Researcher: The target is a DUF3617 domain-containing protein from Pseudomonadota: MPRFIPITLALFATSFSAFAQNPIDTQPGMWEYRTETKMTGMPMAIPPQIFQRCITPQDVAQNKQLINGGQANNPCTISNFKAGSGKLSFDFACKNPQGMMKGSTSGNASPTSLDLETRVQMVPPQQGMSDMTQKMKAKRIGDC

The starting nanobody, numbered sequentially along its chain, is: EVQLVESGGGLVQAGGSLRLSCVASGIFTDNSFLAWYRQPPGNERDWVATIIGSETKYADSVKGRFTVSRDNAKNTLYLQMNSLEPEDTATYYCWDVHRMIWGQGTLVTVSS

Co-folded model of the target and the binder:
């Protein structure tokens, strides 16, 4: 089977550059998120999470609204960012004291909405925590 | 940057009890998605318990013996472990799923 292969050596994500600060024109404000999370190896269903976040212009400049509904704790580096015609995709890596989470996201976005799917892997892999997929829908609902 | 620190592990006789704590340097709310996992010696991590809002869930192997709870005022997640068995010997980890972080673990050894 598939040998891994991986991305062991060349996956060095770069920081944001000045030319790509807000390529999808996200409108800051109060946003409502609905996330559905599935984790490989977890024997129970995870209920959908609904929450609101105030998304600031700084959050948008750092693309924080795009990763885990703005809830990711550790700095995440985004790479391979592509956006246009209401679509986007990117890879990310978020450091952790115990390892790293790496993922990819794709889907649709407008200034007031997100409809994204993300696949996340823990590095190194952990049983019950090795793969996670998340479907995220978000909509701007007003000013903060 | 939020960190999680587990404590409360140690050596205990079979049939005994321990209470584990996981203290966050950040804020827990009712919307926090928190879990306990354990890693037995030489084995992979296994899910133990989860709490989100008022919902709690447990692995079959610990149901009725372990209780997960959260004190948001102290930003602390607890695992009360009763009727411990040697098979409960493991390093126990807490996980904040939304923040994508977990702690360093605390070792529980249950002797027969």

Modeller: All structures and binding outcomes here are computed predictions, not measurements.

Researcher: Take H98Y/R99K/M100F, in CDR3. On the target, His98 touches Gln49, Asn68 and Gln71, Arg99 touches Asn73, and Met100 touches Asn68, Asn96 and Met101. What happens?

Modeller: This variant ranks higher and becomes the incumbent. In a shifted pose, Tyr98 packs against target Ile46 and Gln49 and hydrogen-bonds to the Pro47 backbone. Phe100 adds target Met132, while Lys99 makes only glancing contact. The aromatic rings plausibly suit these nonpolar neighbours, but no substitution is isolated.

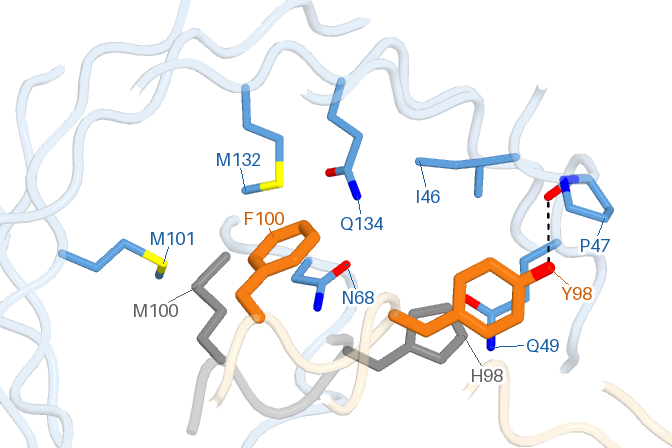
M100F and H98Y near target Ile46, Pro47, Met101 and Met132, with old side chains gray, new ones orange and target residues blue. Throughout, dashed lines are the polar contacts of just the one model drawn; some don't hold up in repeat predictions, and the text doesn't count them.

Researcher: And T50I/Y98S? Thr50, in CDR2, rests on target Met44, and Tyr98 has the contacts just described.

Modeller: It is a poorer predicted binder. The pose moves, and Ile50 adds target Pro43, but Ser98 has no lasting contact. Serine is probably too short to stand in for tyrosine.

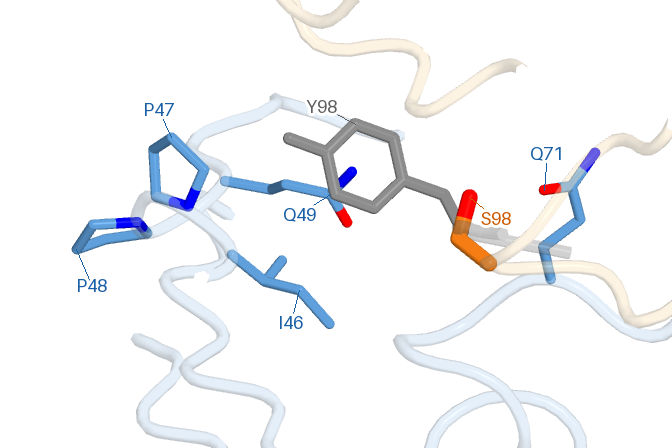
Y98S beside target Ile46, Pro47 and Gln49.

Researcher: What about V97P/Y98H/I101L? Val97 shares target Ile46 with Tyr98, while Ile101 grazes target Asn74 and Asn96.

Modeller: That ranks lower. Binder Pro97 still meets target Ile46, and Leu101 remains peripheral. His98 packs on target Ile46 and Gln49 but lacks both of tyrosine's hydrogen bonds, which may explain the decline.

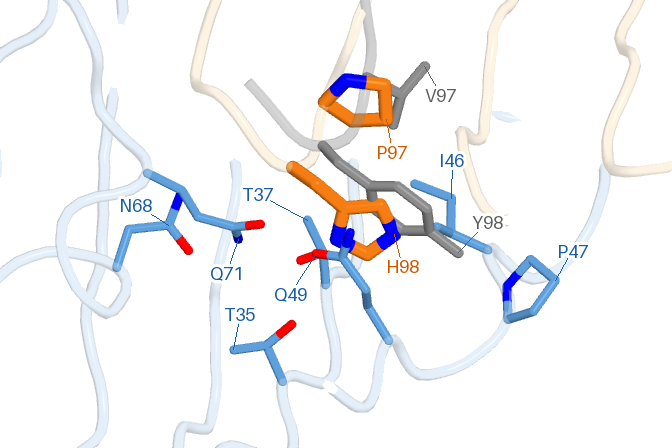
Y98H and V97P near target Ile46, Pro47 and Gln49.

Researcher: Consider F33I/T50I/F100E. Phe33, in CDR1, lies against target Ile46 and Pro47, Thr50 against Met44, and Phe100 against Asn68, Met101 and Met132.

Modeller: The combination is predicted to be severely damaging, and gives no trustworthy pose. Burying a charge among target methionines is likely costly, though losing the binder's Phe33 ring could also matter.

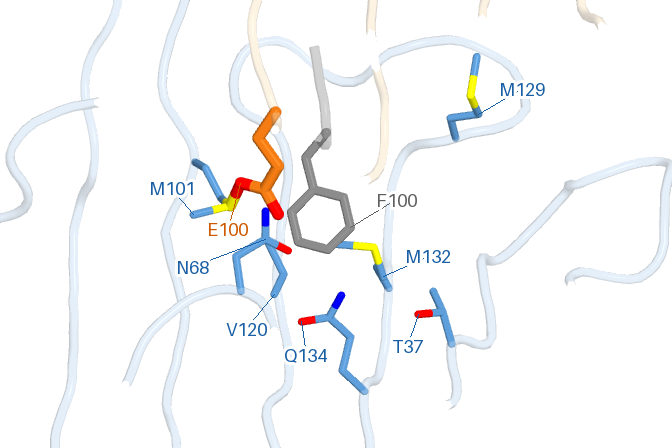
F100E with target Asn68, Met101 and Met132.

Researcher: How does I52L/W95Y fare? Ile52 has no steady partner, and Trp95 touches target Met129.

Modeller: It is predicted to bind better, so both substitutions carry forward. Leu52 reaches target Pro47, Tyr95 packs on target Met39, and Phe100 gains target Thr37. The smaller ring and differently branched chain may fit this nonpolar surface more closely.

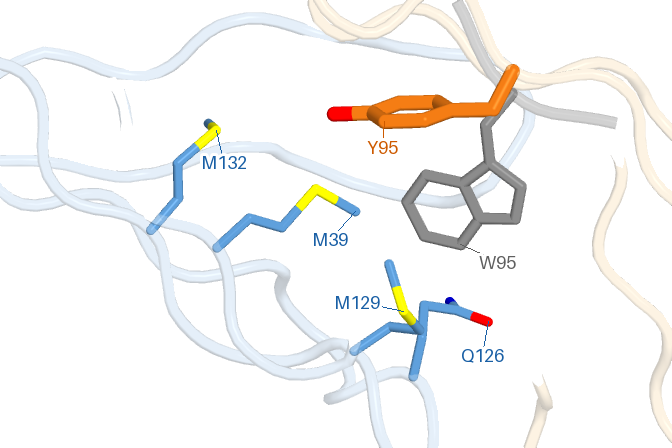
W95Y near target Met39 and Met129.

Researcher: Then Y95I/F100A? Tyr95 contacts target Met39, and Phe100 spans target Thr37, Asn68, Met101 and Met132.

Modeller: The pair is predicted to be tolerated, ranking about level, and the incumbent stays. Ile95 keeps target Met39, and Ala100 keeps Met101 and Met132. The pose shifts, bringing the binder's N-terminus onto target Pro97 and Phe33 onto target Met42, which perhaps compensates. Neither ring seems indispensable.

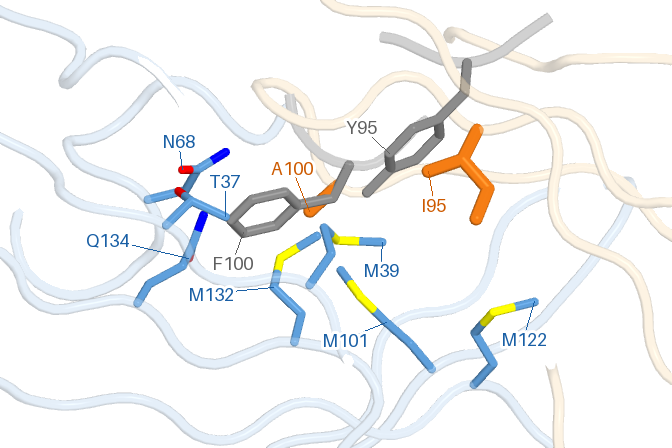
F100A and Y95I among target Met39, Met101 and Met132.

Researcher: What of F28L/G53R? Neither Phe28, in CDR1, nor Gly53, in CDR2, touches the target consistently.

Modeller: This is predicted to be advantageous and becomes the incumbent. The new residues make no steady contact either, although binder Val2 gains a backbone-to-backbone hydrogen bond with target Ala72. Contacts at the substituted positions don't explain the gain.

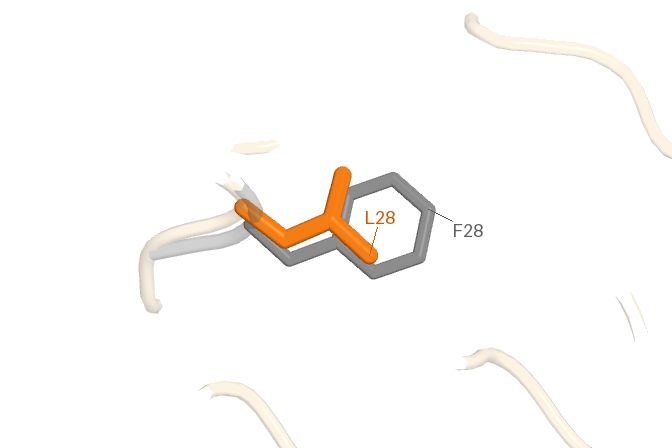
F28L, with no target residue close enough to be drawn.

Researcher: Suppose we take V97A/Y98R. Val97 packs on target Met42 and Ile46. Tyr98 packs on target Ile46, Pro47 and Gln49, and hydrogen-bonds to Pro47 and Asn68.

Modeller: It ranks far lower, with no reliable pose to inspect. Trimming valine and trading a ring for a charged chain probably both weaken packing around target Ile46.

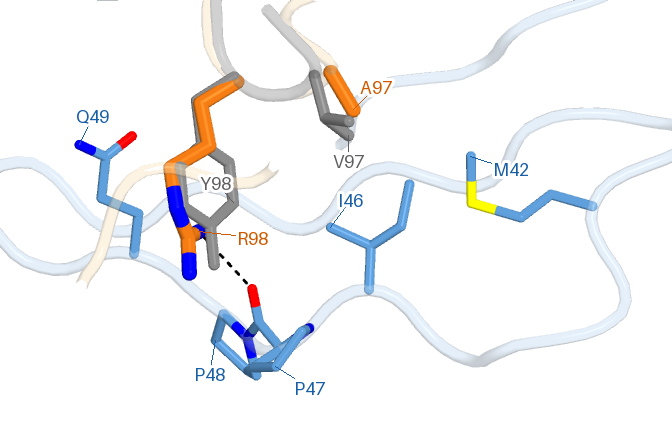
Y98R and V97A near target Met42, Ile46 and Pro47.

Researcher: And Y98D/F100L? Tyr98 is as before, and Phe100 now contacts target Thr37, Asn68, Met101, Met132 and Gln134.

Modeller: These are predicted to destabilize the complex greatly, and again the binder cannot be placed with confidence. Since alanine at binder position 100 is tolerated in another combination, I suspect the short, charged Asp98 more than the leucine.

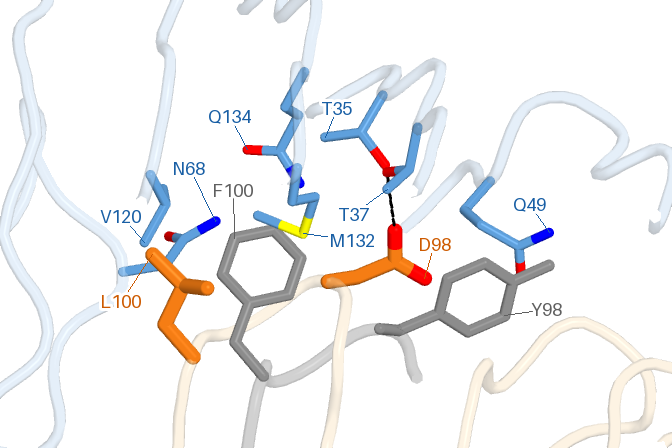
Y98D and F100L near target Thr37, Gln49 and Met132.

Researcher: What does Y98F/I101L do? Tyr98 hydrogen-bonds to the backbone of target Pro47, and Ile101 leans on target Ala72.

Modeller: It gives a much poorer predicted binder. In an altered pose, Phe98 sits against target Thr37, Gln49 and Met132, and Leu101 against target Pro97. Binder Val2 lets go of target Ala72. Without tyrosine's hydroxyl the ring may lose its anchor, though the leucine could contribute.

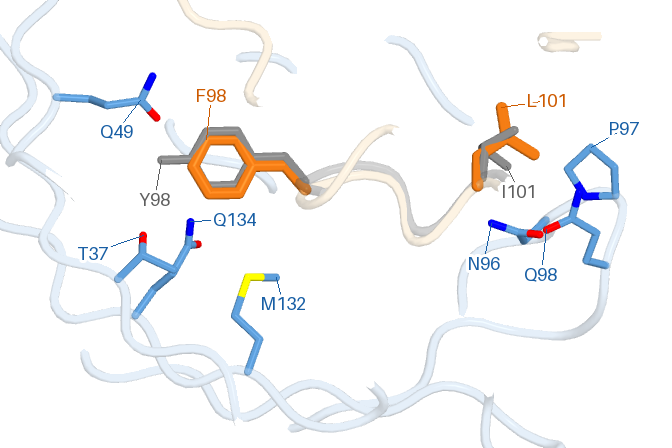
Y98F and I101L near target Thr37, Gln49, Pro97 and Met132, with the old binder overlaid on the new pose.

Researcher: How about Y98F/K99M? Tyr98 lies along target Ile46, Pro47 and Gln49, and Lys99 touches target Gln71.

Modeller: Predicted binding is far worse. The binder repositions, leaving Phe98 only brushing the target, while the Met99 backbone hydrogen-bonds to target Asn96. A second large drop with a different companion substitution strengthens the case for the hydroxyl.

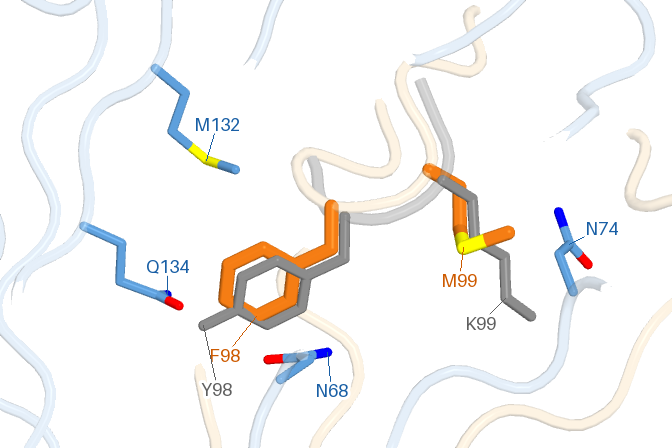
Y98F and K99M near target Asn68, Asn74 and Gln134, with the old binder overlaid on the new pose.

Researcher: Take T50E/Y95T/I101R. On the target, Thr50 meets Met42 and Met44, Tyr95 meets Met39, and Ile101 meets Ala72.

Modeller: The variant ranks much lower. Glu50 retains only target Met44, Thr95 loses target Met39, and Arg101 merely skims target Asn73 and Asn74. Charged or small polar side chains seem poor replacements at these nonpolar contacts.

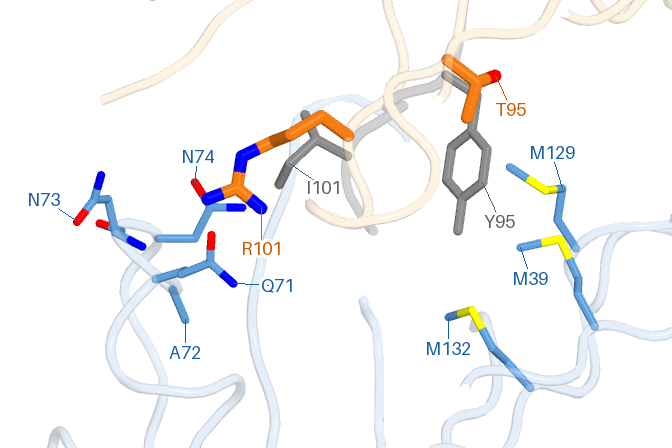
I101R and Y95T near target Met39, Ala72, Asn73 and Asn74.

Researcher: And F33W/L52Y/K99Q? Phe33 covers target Ile46 and Pro47, Leu52 shares that proline, and Lys99 touches target Gln71.

Modeller: Together they are predicted to be highly damaging. Trp33 reaches target Thr37, Met39 and Ile46, Tyr52 keeps Pro47, and Gln99 hydrogen-bonds to target Gln71, Asn73 and Asn74. But the pose changes, and binder Val2 and Tyr37 lose their hydrogen bonds to target Ala72 and Gly41. The bulkier rings may push the binder out of place.

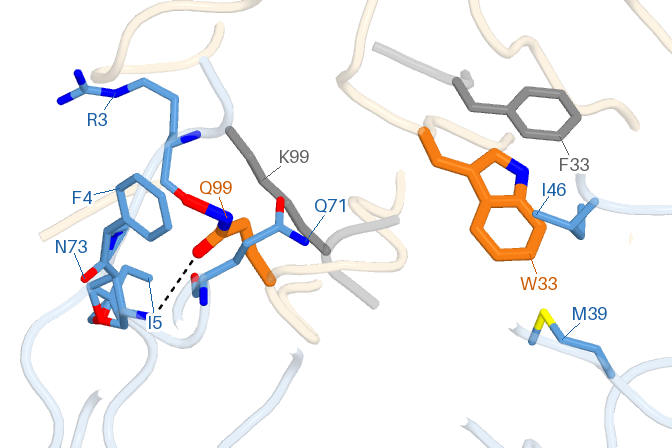
K99Q and F33W near target Met39, Ile46, Gln71 and Asn73.

Researcher: What about K57E/Y98W/F100M? Lys57 rests on target Met44, Tyr98 on the target's Ile46, Pro47 and Gln49, and Phe100 on the patch around target Met101 and Met132.

Modeller: It is predicted to bind far worse. Glu57 keeps target Met44, but in the shifted pose Trp98 packs only on target Gln71, and Met100 on target Met101 and Val120. Tryptophan apparently cannot reproduce tyrosine's fit, though the other substitutions may share responsibility.

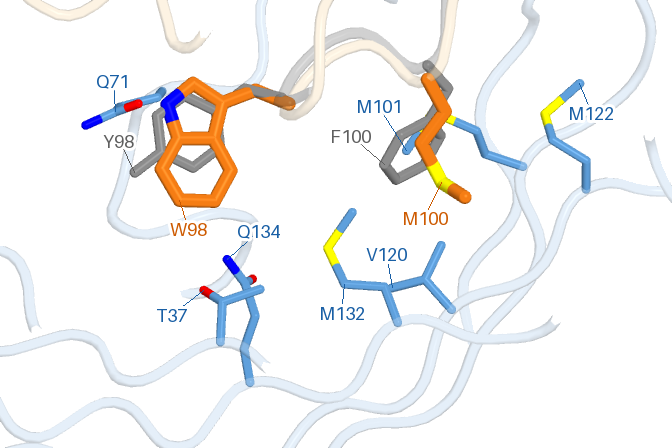
F100M and Y98W near target Gln71, Met101 and Val120, with the old binder overlaid on the new pose.

Researcher: Consider L52V/Y95W/Y98F. Leu52 and Tyr98 both contact target Pro47, and Tyr95 contacts target Met39.

Modeller: This ranks far below the incumbent. As the pose shifts, Trp95 spreads across target Met39, Met101, Met122 and Met129, but Val52 and Phe98 both leave target Pro47. The extra methionine packing seemingly cannot offset losing hold of that loop.

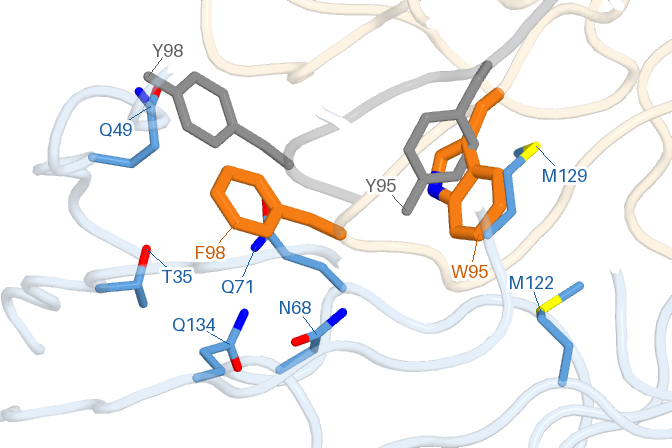
Y98F and Y95W near target Gln49, Asn68, Met122 and Met129.

Researcher: Which design is best overall?

Modeller: The one carrying F28L/I52L/G53R/W95Y/H98Y/R99K/M100F, which ranks far higher than the start and has a confidently predicted interface: EVQLVESGGGLVQAGGSLRLSCVASGILTDNSFLAWYRQPPGNERDWVATILRSETKYADSVKGRFTVSRDNAKNTLYLQMNSLEPEDTATYYCYDVYKFIWGQGTLVTVSS

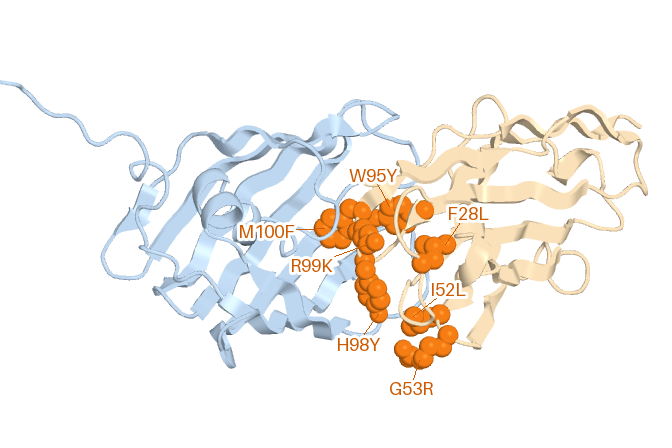
The whole final complex, with the target pale blue, the binder pale orange and side chains that differ from the start as orange spheres.

Researcher: So what does this target want from a binder?

Modeller: The predictions favor nonpolar packing on its methionine-rich surface, secured by hydrogen bonds to its backbone. Binder Tyr98 is the strongest candidate for an anchor, with its ring on target Ile46 and Pro47 and a hydrogen bond to that proline. Every variant replacing it ranks lower, although none changes it alone.

Around it, they favor Phe33, Leu52 and Val97 against the target loop from Met42 to Pro47. Binder positions 95 and 100 suit hydrophobic side chains facing target Met39, Met101 and Met132. Tyrosine and phenylalanine serve there, and isoleucine with alanine ranks similarly. The framework contributes too, with Tyr37 on target Gly41, Arg45 on Gln98 and Gln126, Trp47 on Pro43 and Met44, and Trp102 on Met39, Met122 and Met129.

The predictions argue against removing the Tyr98 hydroxyl, putting charges at binder positions 50, 98, 100 or 101, and enlarging 33 and 52 together, though each warning rests on combined substitutions.